# Recognition of a YhgA-like domain by a helical minibinder

The surface covered by the starting binder was largely helical, with exposed leucines and other nonpolar side chains bordered by charged residues. It belonged to a *Spirosoma* protein annotated as a putative transposase with a YhgA-like domain.

Target sequence: MKARHSKQSSQYDKILKENLEATIPGLIEKILGIHPILSEELPDDLQHTKERKPDALKRITDQSGQTFVLHLEFQLANDPKMVHRMHNYCAMLLELYEIPIRQYVFYLGPTASKMETSLNVGDLYFRYTLISFQDLDYQLFLTSNTPEEILLTVLANFKPQESPMVLNQVLRQMDETARGPLVFQKYIAQLRVLVQLRNFQPLLEAAMDNLAKYVNEQNDPFYVKGRNLGFLQGAEEGETRAQLQLVKNLLTETDFSDEKIAHLAGVSLDVVQAIRLK

Starting binder, 72 residues: MSSPRRELRRLFRILEASVLSFSAEELEVIEEGLRAVLSQGSLDAFDAFLDRRSGGLPSSFRDLFRAVRAAR

This is the structural model for those sequences.
Amino acid sequence: MKARHSKQSSQYDKILKENLEATIPGLIEKILGIHPILSEELPDDLQHTKERKPDALKRITDQSGQTFVLHLEFQLANDPKMVHRMHNYCAMLLELYEIPIRQYVFYLGPTASKMETSLNVGDLYFRYTLISFQDLDYQLFLTSNTPEEILLTVLANFKPQESPMVLNQVLRQMDETARGPLVFQKYIAQLRVLVQLRNFQPLLEAAMDNLAKYVNEQNDPFYVKGRNLGFLQGAEEGETRAQLQLVKNLLTETDFSDEKIAHLAGVSLDVVQAIRLK
Amino acid sequence: MSSPRRELRRLFRILEASVLSFSAEELEVIEEGLRAVLSQGSLDAFDAFLDRRSGGLPSSFRDLFRAVRAAR
């Protein structure tokens, strides 16, 4: 037996986990059709099982006045034991809360899931709901005002010939919704990781190049870093000498490569190399 | 006396390279501090900003900021 999880799986889990609180409300409303009037986080420290912690666990009262426990899991890969894991959680949650338990798995893999969704054993009937992202309309995510939700667009359903247009639209929506240039760069870094789940790396780089065209037309050397570089541009007017001094300081005080120094100081590699030869 | 614009530029470049190390909320606070420096024309404004914002930023950012200012 040789099931080995890659460090790529860990990277994807890290991004999704970091963004869960921002994305879950949209998933609940738009995908699950649940309209909460009360939503309460429940303790996820379920020490009685050896399963990993639930990704989301909430007590929900919906518009109809029904109250239930909502249990959500996100899965990147098929787990042949998933139905048993969900059943174990259901049994424990029923004992703890004594109200209905609604359970969903969001599957993020690039192919159809092969996980069983029900158990029929003697008098026991158990099921949970599995939702594959590749079956979801990408527009559900793309039109969000929440940047973390917009990131999920690349995991959703769109025609292969639409992929370049969708990536361009994701970048536009990200640029419009991110609250600043550093936050925008963070989401772009996350997007570069997530597109690997679908092998869209070349399409993303092409979309980034399209965004960069406006730098040349606007004569703004930093626009390629994000739409809000006006903050940085205003700080750097008349600072050519500061750039050169930073290069000198980095050459003296660090072991950084000339390429890294050029990047950090915002100058060409030729400038760094010229200063080094002095 | 070092130029505030030069130090801001260095800090911004290093932050761009390490954005995954900070939450979006942390980066928003950092950007607020950077805008305060531009408004007041002094990096002492960023130190004062950090002192006023006793929460919301990890000690690793404070260490990074000090290292950037000390790199001359």

All structures and effects here were computational: a predicted interface, not an assay, decided each outcome. Every design was made from the best so far, the incumbent, and compared with it.

At the outset, Phe12 and Leu15 of the binder's first helix, with Leu27 and Glu31 of its second, gathered around target Leu182. Binder Glu28 formed a salt bridge with target Arg179, and the backbone at binder Val19 and Phe22 hydrogen-bonded to target Lys186.

## The first helix

The Phe12Ile/Ile14Tyr design was built from the starting binder and was predicted to bind neither more nor less strongly. Phe12 had rested against target Pro181, Leu182, Leu229 and Leu232; in a shifted pose, the smaller Ile12 kept Leu232 and picked up Phe231. Ile14 had grazed target Leu264, whereas Tyr14 found no lasting partner. One set of nonpolar contacts had apparently replaced another of similar worth, and the incumbent stayed.

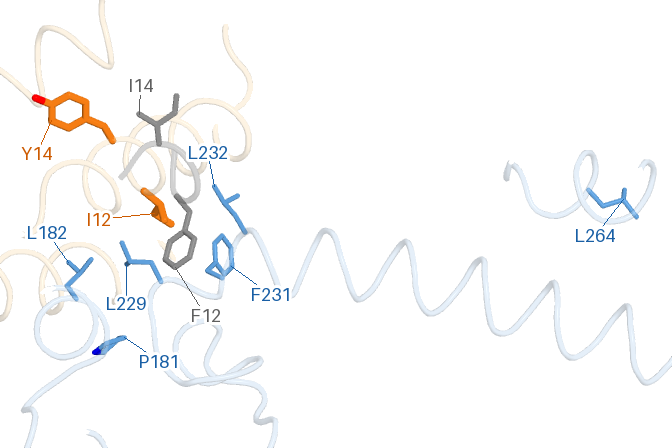
Phe12Ile/Ile14Tyr with target Pro181, Leu182, Leu229, Phe231, Leu232 and Leu264, showing old side chains in gray, new ones in orange and target residues in blue. Only one of the repeated predictions is pictured each time, with dashes for its possible hydrogen bonds; the text follows the consensus of the predictions, so the two can differ.

Arg5Asn/Arg6Lys made no real difference to predicted binding and was not kept. Neither position engaged the target consistently before or after, so the positive charge given up at position 5 had no evident partner to lose.

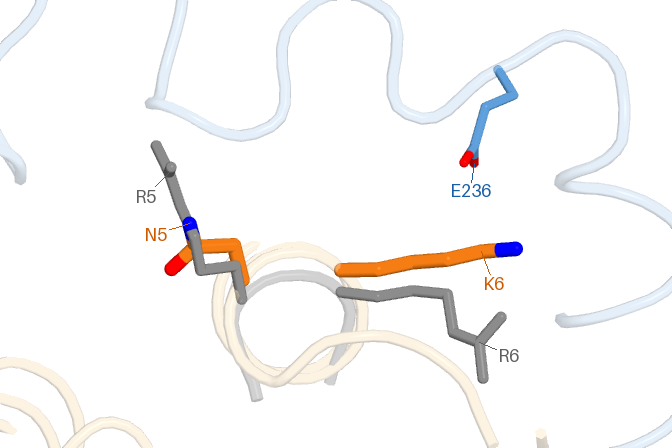
Arg5Asn/Arg6Lys with target Glu236, the old binder overlaid on the new pose.

With Arg5Ser/Arg6Tyr included, the binder tracked the incumbent closely in modelled affinity. Neither the small hydroxyl side chain nor the aromatic ring found a stable contact, suggesting that these positions tolerated varied chemistry. Both arginines stayed.

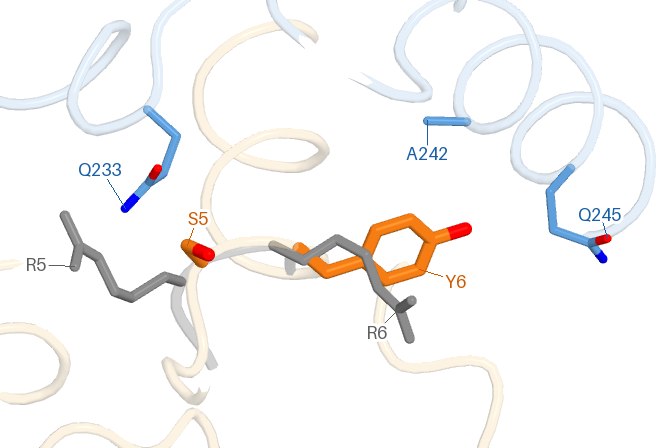
Arg5Ser/Arg6Tyr with target Gln233, Ala242 and Gln245, the old binder overlaid on the new pose.

## Around target Leu182

Following Glu31Arg, the binder was predicted to hold the target far more weakly, and the design was discarded. Glu31 had lain against target Gly180, Pro181 and Leu182 while hydrogen-bonding to the backbone of Leu182 and Val183. With arginine, no reliable pose emerged. Backbone NH groups at the beginning of a helix, as here, lack partners within it and welcome a carboxylate. Arginine, a long cationic donor, presumably could not fill that role.

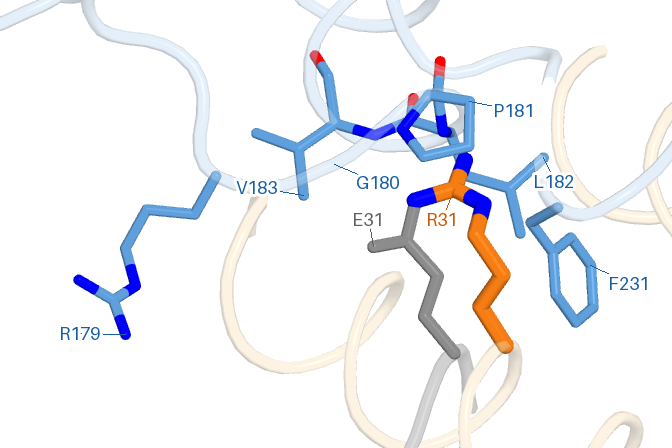
Glu31Arg with target Arg179, Gly180, Pro181, Leu182 and Val183, the variant overlaid on the earlier pose.

Upon Phe12Trp/Glu31Asp, the modelled complex formed more readily, and this design became the incumbent. Trp12 retained target Pro181 and Leu182 but exchanged Leu229 and Leu232 for Phe222. Asp31 preserved the glutamate's packing and backbone hydrogen bonds. The pose moved, bringing binder Ile30 and Leu34 onto target Leu182, and binder Glu28 onto target Val183. The shorter acid may have drawn the second helix closer, or the broader ring may have reseated the binder; neither substitution was tested alone.

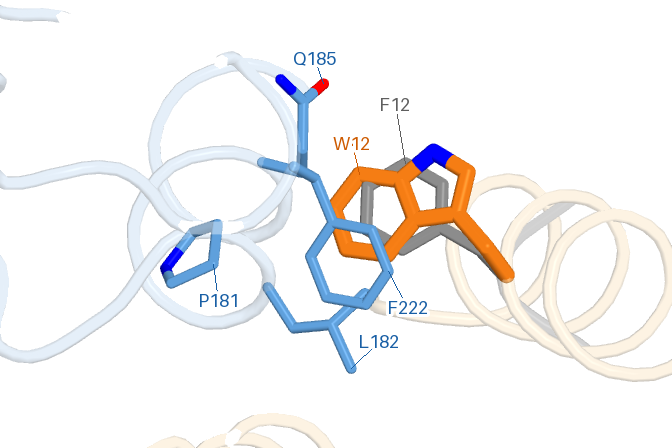
Phe12Trp with target Pro181, Leu182, Gln185 and Phe222, the old binder overlaid on the new pose.

## The flanks of the interface

The Arg9Ala/Ala24Asp design, built on this new incumbent, was computed to be the weaker binder and was dropped. Ala9 retained only a trace of the arginine's packing against target Gln233. Ala24 had brushed target Glu148, Val183, Lys186 and Tyr187. Asp24 made a salt bridge to Lys186 and a hydrogen bond to Tyr187, but sat near the like charge of Glu148.

Meanwhile, binder Val19 lost its backbone hydrogen bond to target Lys186, and binder Glu28 and Asp31 lost their hold on target Val183. The new polar contacts seemed to come at the expense of established ones, although the loss of Arg9 may also have mattered.

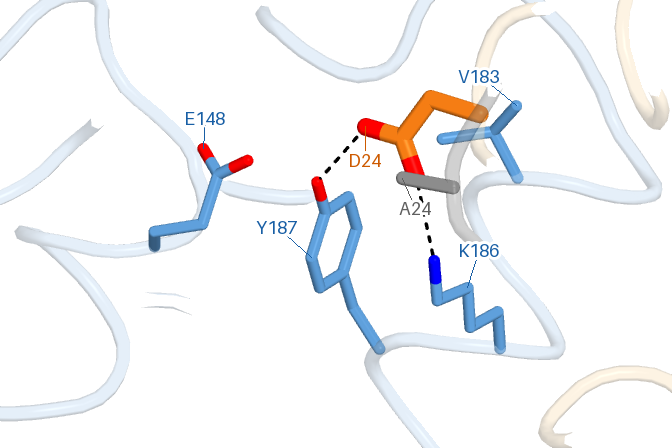
Ala24Asp with target Glu148, Val183, Lys186 and Tyr187.

Ser18Asn/Ser60Glu left expected binding essentially unchanged and was not adopted. Neither serine, in the first and fourth helices respectively, had a persistent partner on the target, and their larger polar replacements acquired none.

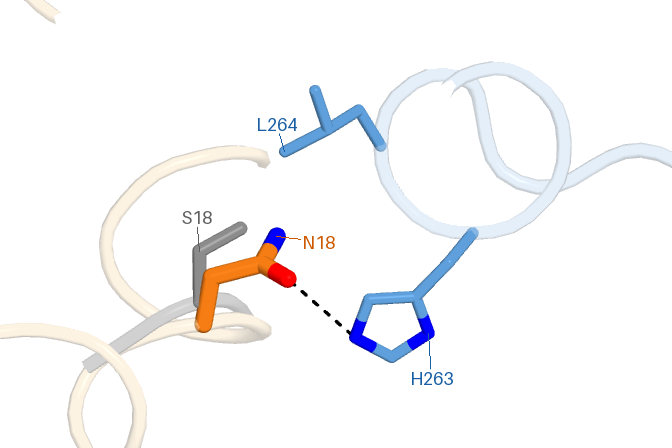
Ser18Asn with target His263 and Leu264, the old binder overlaid on the new pose.

Carrying Arg6Tyr/Leu34His, the binder was predicted to underperform the incumbent. Position 6 again stayed clear of the target, while His34 gave up the leucine's contact with target Leu182. As the pose changed, binder Trp12 left target Pro181 and binder Ala24 settled against target Tyr187. Since Tyr6 had been tolerated earlier, the likelier cause was a polar ring replacing an aliphatic side chain beside Leu182. Neither substitution was retained.

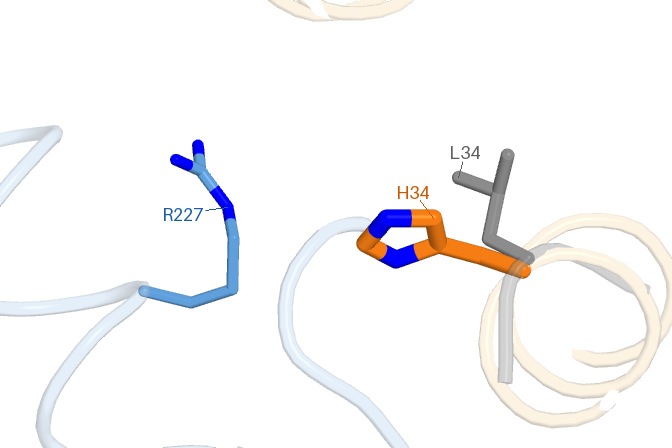
Leu34His with target Arg227, the old binder overlaid on the new pose.

Following Ser18Asn alone, the binder bound about as strongly as before in the prediction. Asn18, like the serine, made no sustained contact. A shift in pose placed binder Leu38 against target Phe231 without evident benefit, and the incumbent stood.

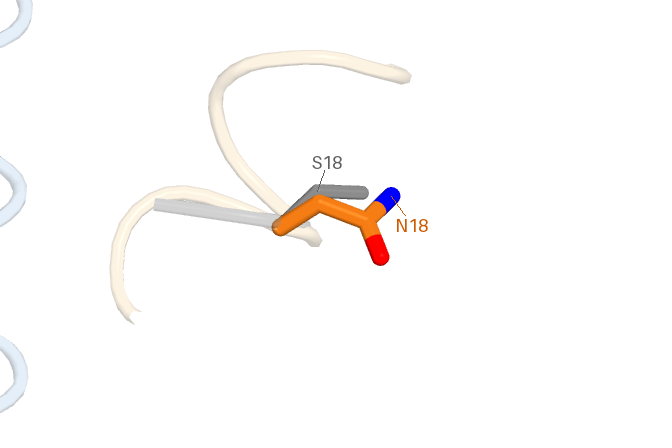
Ser18Asn, with the old binder overlaid on the new pose and no target residue near enough to be drawn.

## Along the first helix and the adjoining loop

Upon Glu16Val, the complex was computed to form more readily, and the substitution was carried forward. Both side chains packed against target Gln185, though the pose shifted, so the contacts alone did not explain the gain. Valine may have offered compact packing without the cost of stripping water from a carboxylate that had no salt bridge to the target.

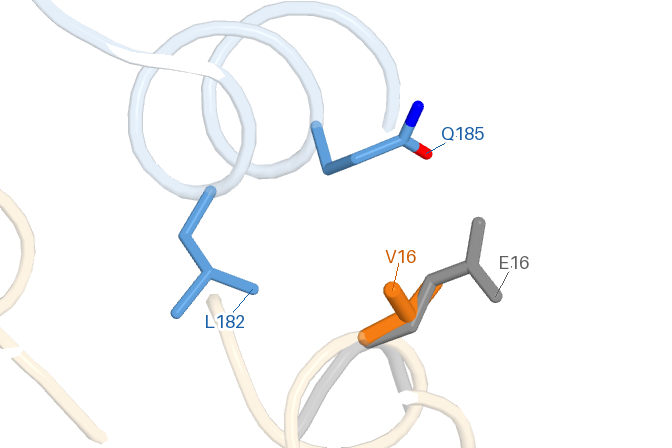
Glu16Val with target Leu182 and Gln185, the old binder overlaid on the new pose.

The Leu20Ile design, made from the Val16 incumbent, was the weaker binder by prediction and was set aside. Both isomers touched target Ala189, in different poses, leaving no lost contact to account for the decline. Isoleucine branches closer to the backbone and may have fitted this spot less comfortably.

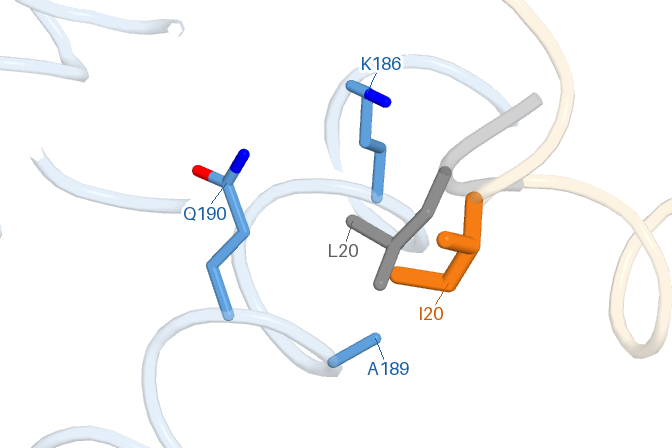
Leu20Ile with target Lys186, Ala189 and Gln190.

Arg5Trp made modelled binding no different and was not taken up. By this stage Arg5 lay against target Phe231; Trp5 kept that contact and added Lys225 as the pose adjusted. Extra packing at this end of the helix apparently counted for little.

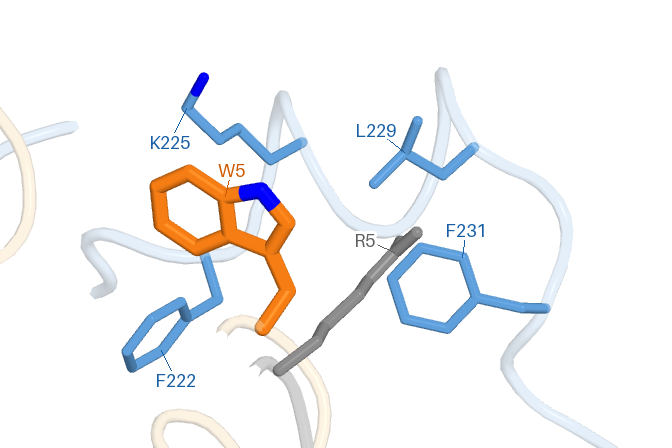
Arg5Trp with target Phe222, Lys225, Leu229 and Phe231.

With Phe22Tyr/Asp63Ala included, the binder was expected to outbind the incumbent, and so replaced it. Tyr22, in the loop after the first helix, kept the hydrogen bond to target Lys186, a backbone interaction open to either residue. In the fourth helix, Asp63 had lacked a regular partner, whereas Ala63 lightly touched target Glu253 and Thr254 in a shifted pose. Removing an acid may have eased the approach to Glu253, but the two substitutions were not separated.

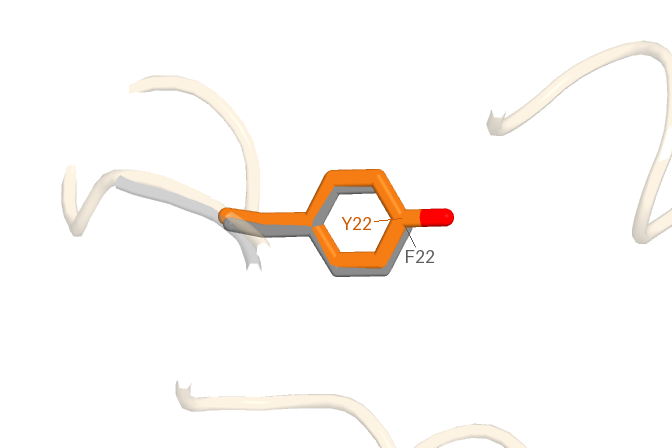
Phe22Tyr, with no target residue near enough to be drawn.

## The second helix

Following Asp31Glu/Leu34Arg, predicted binding was far weaker, and the incumbent was retained. Glu31 kept target Pro181 and Leu182, including the backbone hydrogen bond to the latter, but lost Gly180 and the bond to Val183. Arg34 abandoned Leu182 for a salt bridge with target Asp220 and packing against Phe222. In the altered pose, binder Leu8 also reached Phe222, while binder Trp12 left Pro181.

Glutamate had served at position 31 in the starting binder, so the arginine was the more suspect change, though it was not isolated. As with His34, a polar residue here accompanied a loosening around Pro181 and Leu182.

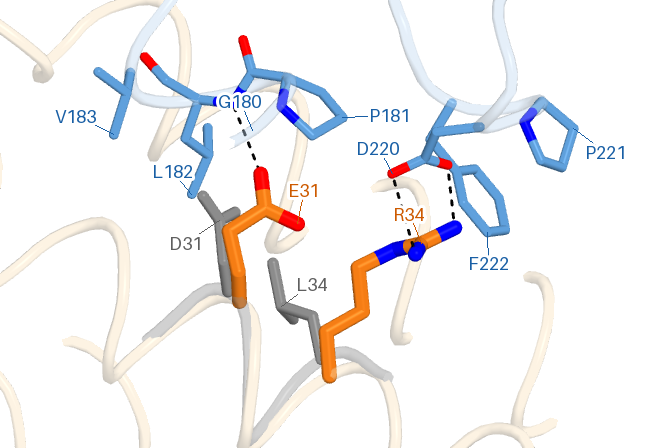
Asp31Glu/Leu34Arg with target Gly180, Pro181, Leu182, Val183, Asp220 and Phe222.

## The assembled interface

The best design overall carried Phe12Trp/Glu16Val/Phe22Tyr/Glu31Asp/Asp63Ala. It was predicted to bind far better than the starting binder, with a confidently modelled interface.

Final binder: MSSPRRELRRLWRILVASVLSYSAEELEVIDEGLRAVLSQGSLDAFDAFLDRRSGGLPSSFRALFRAVRAAR

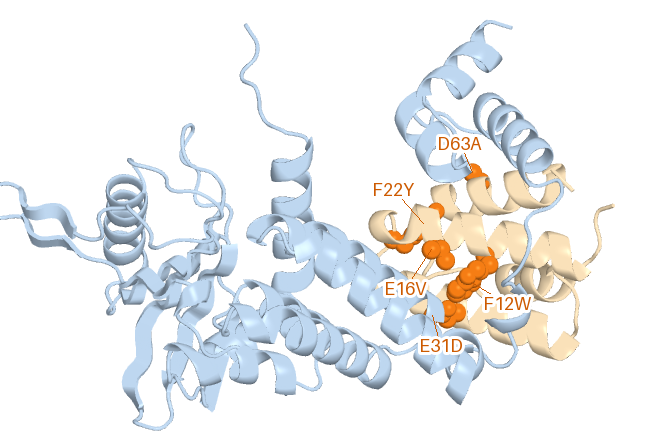
The whole final complex, with the target in pale blue, the binder in pale orange and side chains that differ from the start as orange spheres.

The predictions favored a nonpolar enclosure of target Leu182, supplied by binder Trp12, Leu15, Leu27, Ile30 and Leu34. Beside it they favored an acid at binder position 31, aspartate in the best design, bonding to the backbone of target Leu182 and Val183. Binder Glu28 paired with target Arg179, and the backbone of binder Val19 and Tyr22 held target Lys186. Valine was preferred to glutamate at binder position 16, against target Gln185, and leucine to isoleucine at position 20, against target Ala189.

Farther out, binder Ala17 made a backbone hydrogen bond to target His263, and the fourth helix met target Gln245, Asn249, Leu250 and Phe256 through small side chains. Binder positions 5, 6 and 18 appeared permissive.

The predictions disfavored arginine at binder position 31 and, less certainly because they came in pairs, polar residues at 34 and an acid at 24. New salt bridges did not rescue designs that disturbed the packing and backbone hydrogen bonds from target Pro181 to Lys186.